The surface this nanobody comes to cover is a largely helical patch on a Lacal_2735 family protein from Flavobacteriaceae, where leucines and tyrosines lie among polar and charged side chains. All structures and binding effects here are computed, not measured.

Target sequence, possibly one domain of the protein: MFKFLRSESKKTPLAHLDELFKQTISKLPVNEQIAYCQRLIESSKYQLTQQCPKKDSSYLKGLILAADDEIQKLSSITTD

Starting nanobody: QVQLVESGGGLVQAGGSLRLSCAASRYSLSLVNTAWFRRAPGKEREFVAAIRKNGDSTYYADSVKGRFTISRDHAKNTVSLQMNSLRPEDTAVYYCAIAPPLLPVVNEETYLYWGQGTRVTVSA

Modelled complex:
Amino acid sequence: MFKFLRSESKKTPLAHLDELFKQTISKLPVNEQIAYCQRLIESSKYQLTQQCPKKDSSYLKGLILAADDEIQKLSSITTD
Amino acid sequence: QVQLVESGGGLVQAGGSLRLSCAASRYSLSLVNTAWFRRAPGKEREFVAAIRKNGDSTYYADSVKGRFTISRDHAKNTVSLQMNSLRPEDTAVYYCAIAPPLLPVVNEETYLYWGQGTRVTVSA
Repeated sequence: MFKFLRSESKKTPLAHLDELFKQTISKLPVNEQIAYCQRLIESSKYQLTQQCPKKDSSYLKGLILAADDEIQKLSSITTD
Repeated sequence: QVQLVESGGGLVQAGGSLRLSCAASRYSLSLVNTAWFRRAPGKEREFVAAIRKNGDSTYYADSVKGRFTISRDHAKNTVSLQMNSLRPEDTAVYYCAIAPPLLPVVNEETYLYWGQGTRVTVSA
């Protein structure tokens, strides 16, 4: 029986997908990191409404998920 | 904070040349796509030229092809727009912008950070 036991959710961190975030944005104040992630999501969603190859679409969806996850992490810091 | 600063704008007669420069503080322009957009009085902002992260992929609006050249200087951390054979219709505020490297270059919605703009006036 082939196992599908790996149902573990594994989120790719934004820093692994976005070199600008990794090298620069992640070192800025939290509010600026959140603003960056919001713009990245908006830009990526806009591009998904355009004609794009399937591999680019998969990458854009990954960016949105990672950036959204980053916003959630960062927002919990600012509410403390 | 991430900042882009444009320079090199001014008044020039038709047929003349100007060179715009875009400098970034606190990060390397080698990590991003960089583009120039412009807004003429009473018009929407429009794409002018872009250079991808790798530097050898450049893009131009049809209205500027053959007259404008975008280039990057890694040592100075700048992107420049050489504007030759200027026409009165090139009069606009020119903006530098950056985007993540895998995104399309012509749509202003892909660009995450923008400079304040530099004014170019081309007199007849």

Residues are numbered sequentially along each chain, without an antibody numbering scheme. Every swap is in the binder, in its CDR1 or CDR3 loop. Each mutant is made from the running best and compared with it. At first that is the starting design, which cannot be confidently placed on the target.

## Mutant 1

If you tried R26→Y and L31→H in CDR1, with L112→K in CDR3, what outcome for binding would you anticipate?

Result: A predicted decline. Two leucines turn polar and a positive charge moves between loops, but without a reliable pose no contact explains the loss.

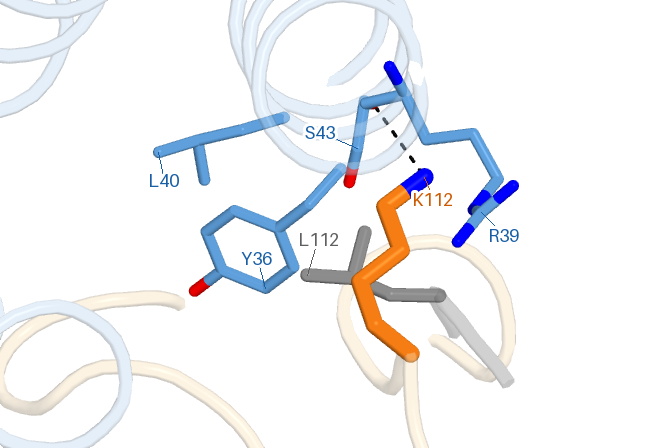
L112→K near target Y36, R39, L40 and S43, with the old side chain gray, the new one orange and target residues blue. The close-ups each come from a single predicted structure, whose polar contacts are dashed; the text goes by what most predictions agree on, which may be fewer bonds.

## Mutant 2

Suppose V32→I and E109→M were introduced. What would happen to binding?

Result: Little change is predicted, and the starting design stays. CDR1 gains a little bulk and CDR3 sheds a negative charge, yet the binder's placement remains uncertain.

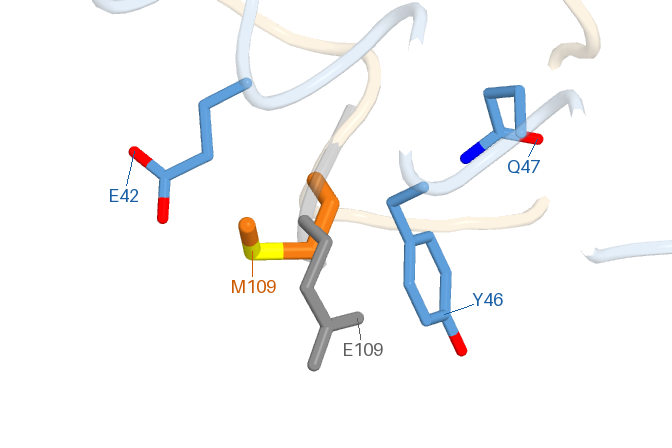
E109→M near target E42, Y46 and Q47.

## Mutant 3

What is the expected binding outcome of E109→L with L112→Q?

Result: Diminished binding is expected. One CDR3 site becomes hydrophobic and another polar, with no dependable structure to show which matters.

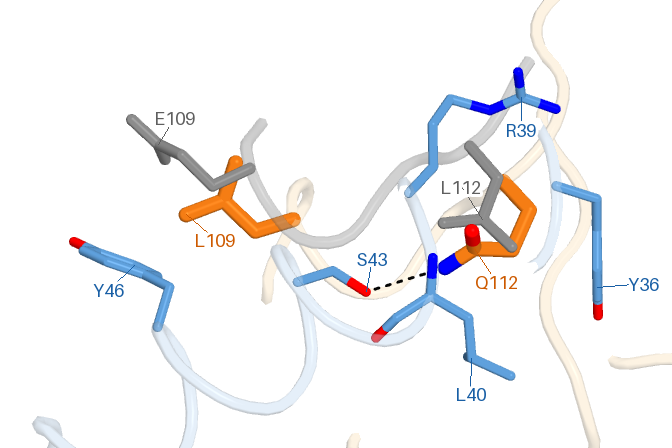
L112→Q and E109→L with target Y36, R39, L40, S43 and Y46.

## Mutant 4

Does N107→Y with T110→D weaken or strengthen binding?

Result: It weakens predicted binding. CDR3 takes on an aromatic ring and a carboxylate and still finds no clear place on the target.

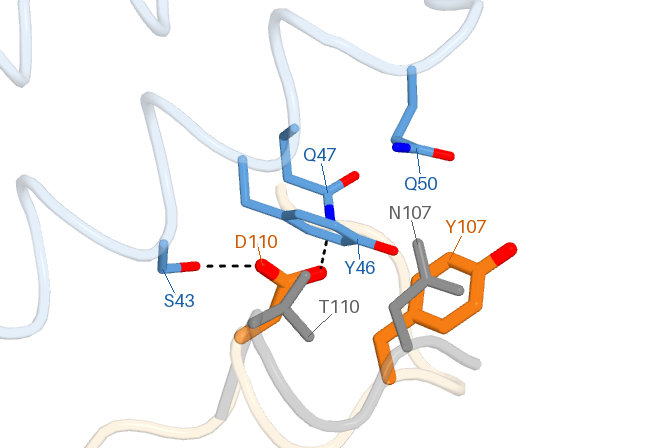
T110→D and N107→Y with target S43, Y46, Q47 and Q50.

## Mutant 5

Can you tell whether the mutant carrying L31→I and V32→Y gains or loses affinity?

Result: It loses predicted affinity. Tyrosine is much the larger of these CDR1 changes, but the uncertain model cannot assign blame.

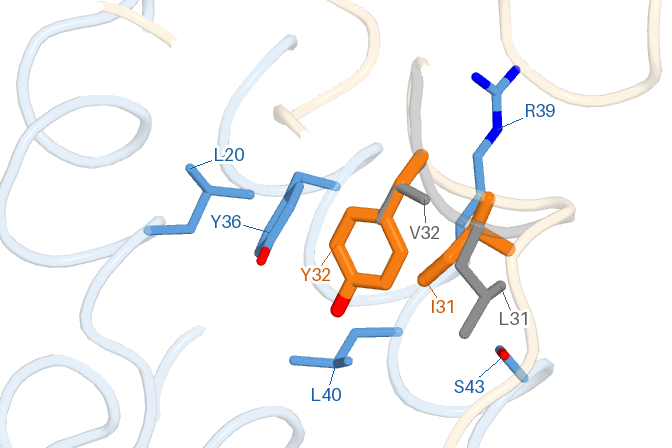
V32→Y and L31→I with target L20, Y36, R39, L40 and S43, the old binder overlaid on the new pose.

## Mutant 6

True or false: together, R26→N, Y27→N and Y111→D change binding very little?

Result: False; modelled binding deteriorates. Each loop gives up an aromatic ring and the binder grows more negative, though any effect on contacts is unknown.

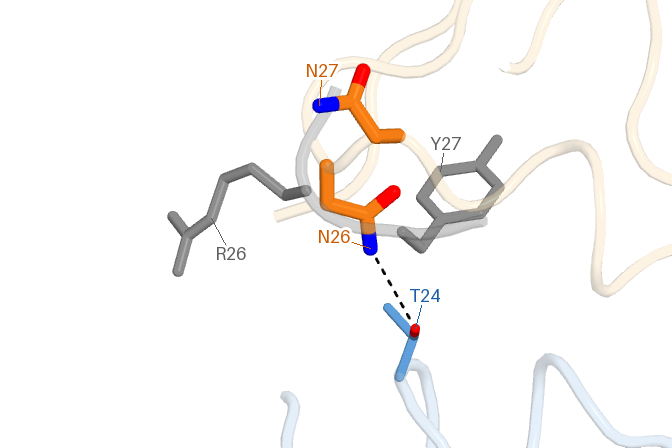
Y27→N and R26→N near target T24, the old binder overlaid on the new pose.

## Mutant 7

If you tried L103→T, E109→G and T110→D, what would you anticipate?

Result: A decline in computed binding. CDR3 loses a leucine, gains a flexible glycine and has its negative charge shifted along by one position. Its placement stays unresolved.

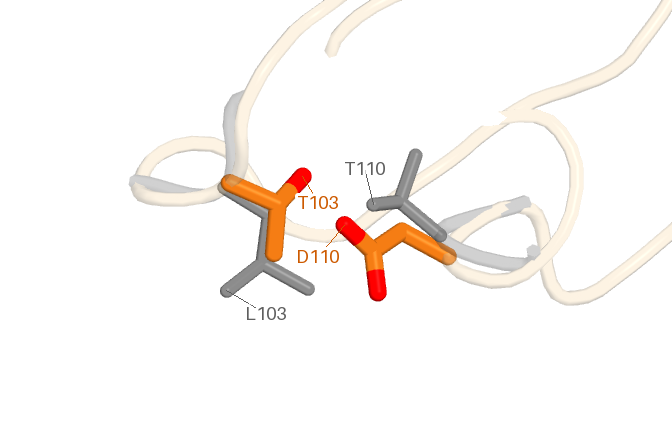
L103→T and T110→D, the old binder overlaid on the new pose, with no target residue near enough to draw.

## Mutant 8

Suppose P104→S and E109→Q were introduced into CDR3. What would happen to binding?

Result: It is predicted to improve greatly, and this becomes the running best. A well-defined pose appears, in which binder S104 hydrogen-bonds through its backbone to target Q47 and binder Q109 rests against target Y46.

Replacing proline frees the backbone and restores an amide hydrogen, while glutamine keeps glutamate's shape without its charge. Either could help the loop settle against these uncharged residues, and this mutant cannot separate them.

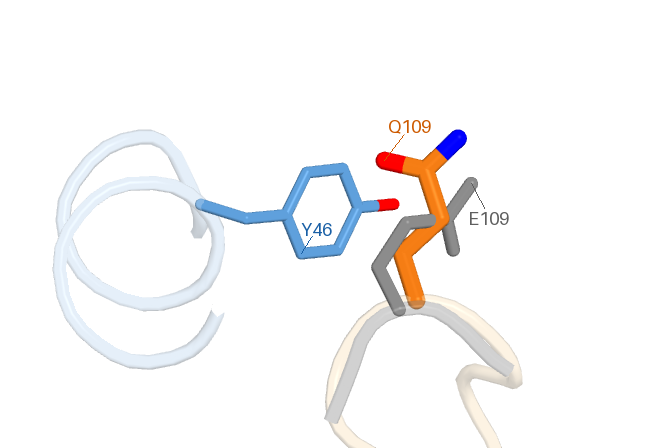
E109→Q beside target Y46.

## Mutant 9

What is the expected outcome of N107→Y with T110→D on this new background?

Result: Sharply diminished binding is expected, and the pose becomes unreliable. In the running best, binder N107 touches target Y46, while binder T110 lies against Y46 and Q47 and makes a backbone hydrogen bond to S43. A bulky ring or a partly buried charge may fit poorly along this helix.

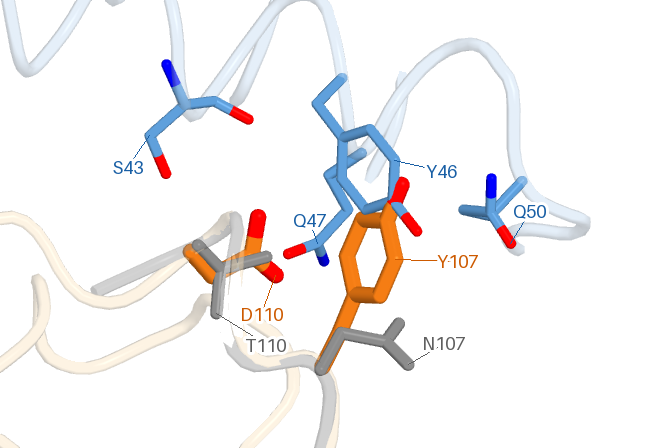
T110→D and N107→Y with target S43, Y46, Q47 and Q50, the mutant overlaid on the earlier pose.

## Mutant 10

Does S28→A with V32→F weaken or strengthen binding?

Result: It greatly weakens modelled binding, leaving no trustworthy pose. Binder S28 has no lasting target contact to lose, whereas V32 sits against target L20. Phenylalanine may crowd that spot, although losing serine could also alter CDR1's shape.

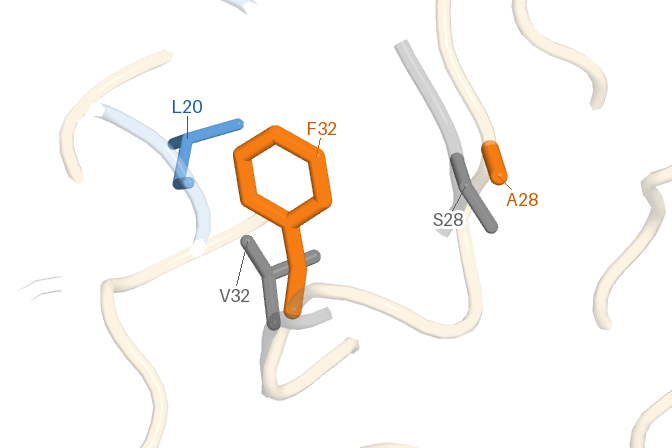
V32→F and S28→A with target L20.

## Mutant 11

Does the mutant with L103→F, N107→S and Y111→M gain or lose affinity?

Result: It gains a great deal of predicted affinity and becomes the running best. Binder L103 lies against target Q47 and L60, yet F103 only grazes Q47. Binder S107 keeps the contact with target Y46, and M111 gives up tyrosine's faint touch on target S43.

The new contacts come elsewhere in CDR3: P101 meets target D18, and L102 meets target D56 and L60. The swaps may therefore help by reseating the loop, though none can be credited alone.

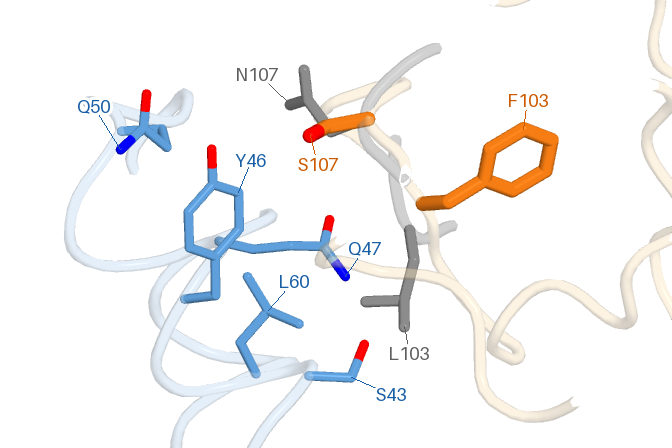
L103→F and N107→S with target S43, Y46, Q47, Q50 and L60.

## Mutant 12

True or false: compared with the running best, P101→A, F103→Y and Y113→R change binding very little?

Result: False; predicted binding deteriorates. Binder Y103 adds hydrogen bonds to target S43 and S44 and packs more extensively. However, binder A101 loses target D18, and R113 loses the tyrosine's contacts with target Y36 and R39, perhaps because the arginines repel. Binder L102 also lets go of target Q47 and D56. The losses apparently outweigh the new bonds.

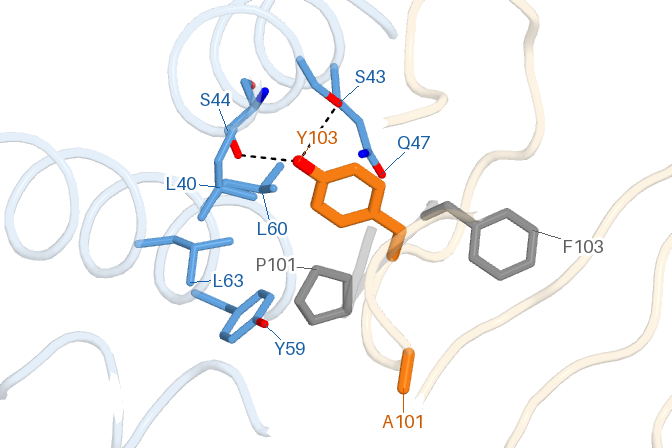
F103→Y and P101→A with target residues including S43, S44, Q47 and L60.

## Mutant 13

If you tried S104→P with T110→D, what outcome would you anticipate?

Result: A steep predicted decline, with the binder no longer clearly placed. Binder S104's backbone bond to target Q47 and its bond to D56 would be hard for proline to reproduce. Aspartate also puts a charge where binder T110 meets target S43, Y46 and Q47. Either swap could be responsible.

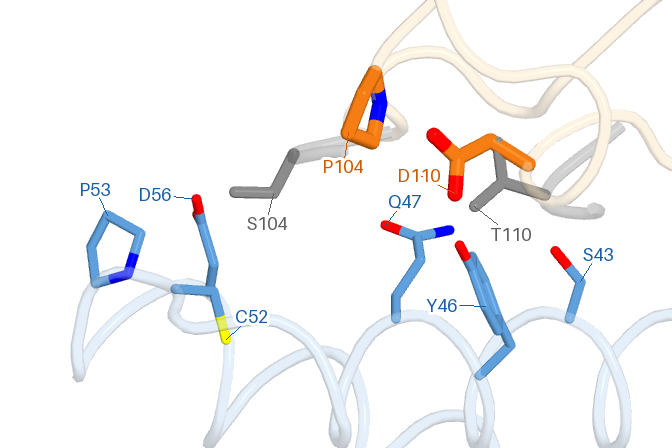
T110→D and S104→P with target residues including S43, Y46, Q47 and D56.

## Mutant 14

Suppose P101→A and L102→G were introduced. What would happen to binding?

Result: Little change is predicted, so the running best stands. Binder A101 loses target D18. Binder G102 merely brushes target Q47, giving up leucine's backbone bond there and its contacts with D56, Y59 and L60. Some contacts elsewhere go too, but binder F103 settles against target S43, S44 and Q47, which may compensate.

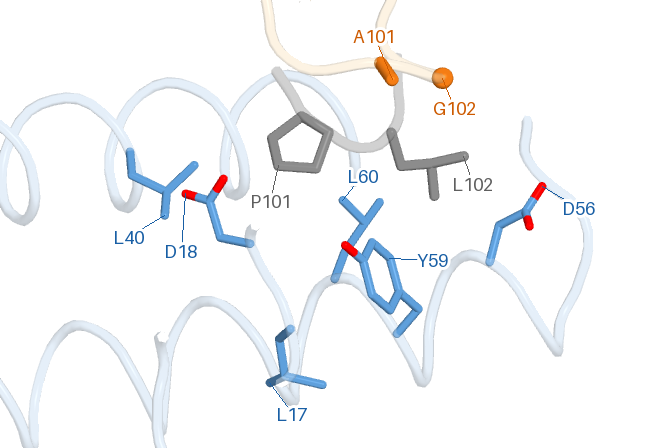
L102→G and P101→A with target residues including D18, D56, Y59 and L60.

## Mutant 15

What is the expected binding outcome of S104→Y with L112→H?

Result: Much weaker binding is expected. Binder Y104 retains the bonds to target Q47 and D56. Binder H112 still touches target Y36, R39 and L40, but trades leucine's backbone bond to R39 for a bond to S43. Binder L102 also loses target Q47 and L60. Polar histidine may suit its site less well than leucine, though the contacts only partly explain so large a drop.

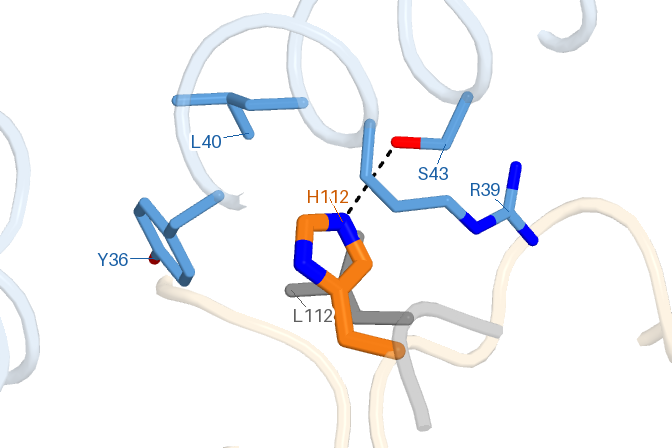
L112→H with target Y36, R39, L40 and S43.

## Mutant 16

Does L31→M with S107→L weaken or strengthen binding?

Result: Neither; predicted binding is steady, and the swaps are not kept. Binder M31 reaches target E19 as well as Q23, and binder L107 reaches target Q50 as well as Y46. Meanwhile, binder S104 and V105 lose their backbone bonds to target Q47, and S104 its bond to target D56. Added packing may offset lost hydrogen bonds.

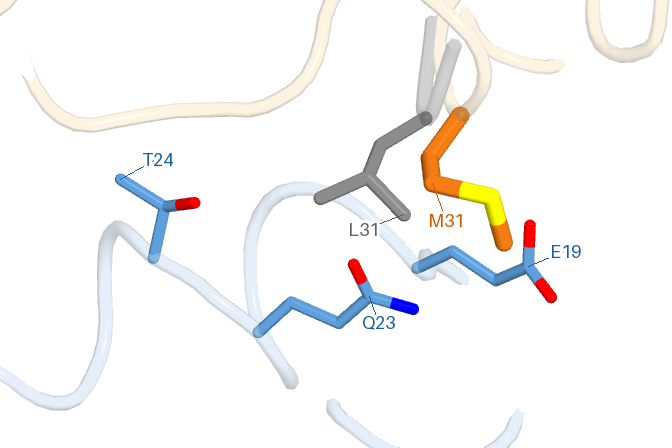
L31→M with target E19, Q23 and T24.

## Mutant 17

Can you tell whether the mutant with S104→W and L112→Y gains or loses affinity?

Result: Its computed affinity falls sharply. Binder W104 keeps the backbone bond to target Q47 but leaves D56 for Q51, C52 and P53. Binder Y112 extends leucine's packing to target S43 and loses the backbone bond to R39. Binder P101, V105 and Y113 each lose packing, suggesting that the large rings displace the loop.

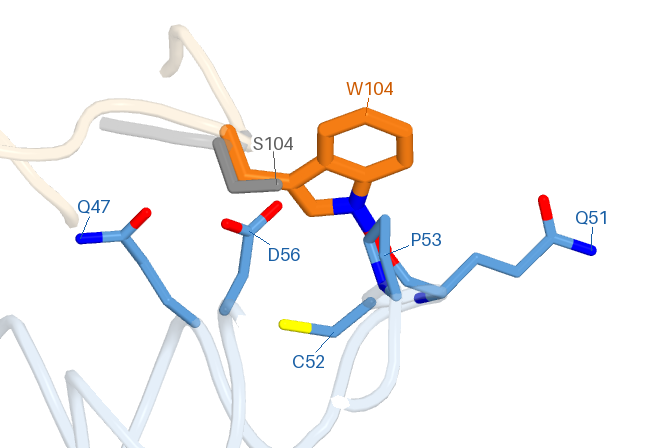
S104→W with target Q47, Q51, C52, P53 and D56.

## Mutant 18

True or false: L31→I with L112→F changes binding very little?

Result: False; modelled binding deteriorates. Binder position 31 shifts from target Q23 to E19 and L20. Binder F112 covers target Y36, R39, L40 and S43 but, like histidine and tyrosine, lacks leucine's backbone bond to R39. Binder P101 and L102 also lose contacts. Since phenylalanine is hydrophobic too, shape may matter at 112 as well as polarity.

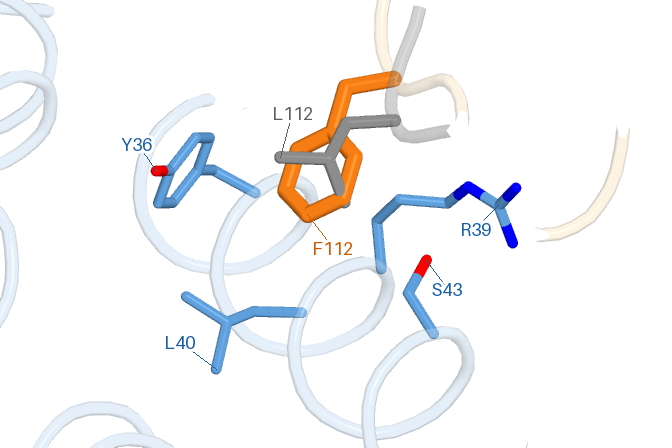
L112→F with target Y36, R39, L40 and S43.

## Mutant 19

If you tried L31→I with V106→F, what outcome would you anticipate?

Result: A predicted improvement, giving a new running best. Binder I31 keeps target Q23 and adds E19, while neither residue at binder position 106 makes a lasting target contact. Binder S107 gains a hydrogen bond to target Y46, and S104 exchanges its bond to target D56 for another to Q47. Phenylalanine may act through loop shape, but neither swap is isolated. L31→I also appears in mutant 18, which makes L112→F the likelier problem there.

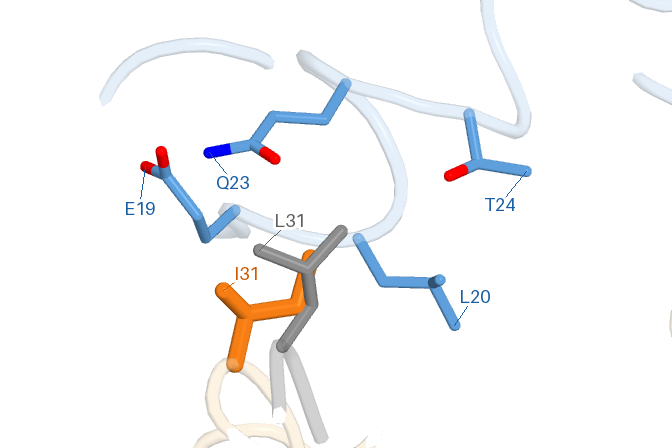
L31→I with target E19, L20, Q23 and T24.

## The final design

Mutant 19 is the overall best, with a confidently modelled interface and far better predicted binding than the start. It carries L31→I, L103→F, P104→S, V106→F, N107→S, E109→Q and Y111→M.

Final sequence: QVQLVESGGGLVQAGGSLRLSCAASRYSLSIVNTAWFRRAPGKEREFVAAIRKNGDSTYYADSVKGRFTISRDHAKNTVSLQMNSLRPEDTAVYYCAIAPPLFSVFSEQTMLYWGQGTRVTVSA

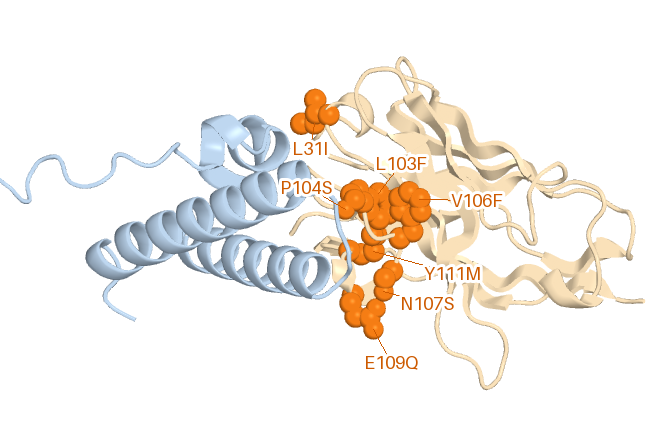
The final complex, with the target pale blue, the binder pale orange and side chains that differ from the start as orange spheres.

## What this target wants

The predictions favor an interface carried mainly by CDR3. Target Q47 takes backbone hydrogen bonds from binder L102, S104 and V105, while target Y46 is met by binder V105, S107, Q109 and T110. Uncharged, mostly small side chains seem to suit this stretch: serine at 104 and 107, glutamine at 109 and threonine at 110.

On either side, the models favor hydrophobic and aromatic packing. Binder L112 and Y113 cover target Y36 and R39, with the leucine also reaching L40, and binder P101 and L102 cover target D18, D56, Y59 and L60, although trimming that pair is tolerated. In CDR1, Y27, I31 and V32 meet the target's E19, L20, Q23 and T24 patch.

The predictions argue against replacing binder L112 with a polar or aromatic residue, and against aspartate at 110, proline or large rings at 104, and aromatics at 32. These swaps always come with others, so each warning is an inference. Extra contacts at a swapped residue do not ensure better predicted binding, so judge a swap by how the whole loop sits afterward.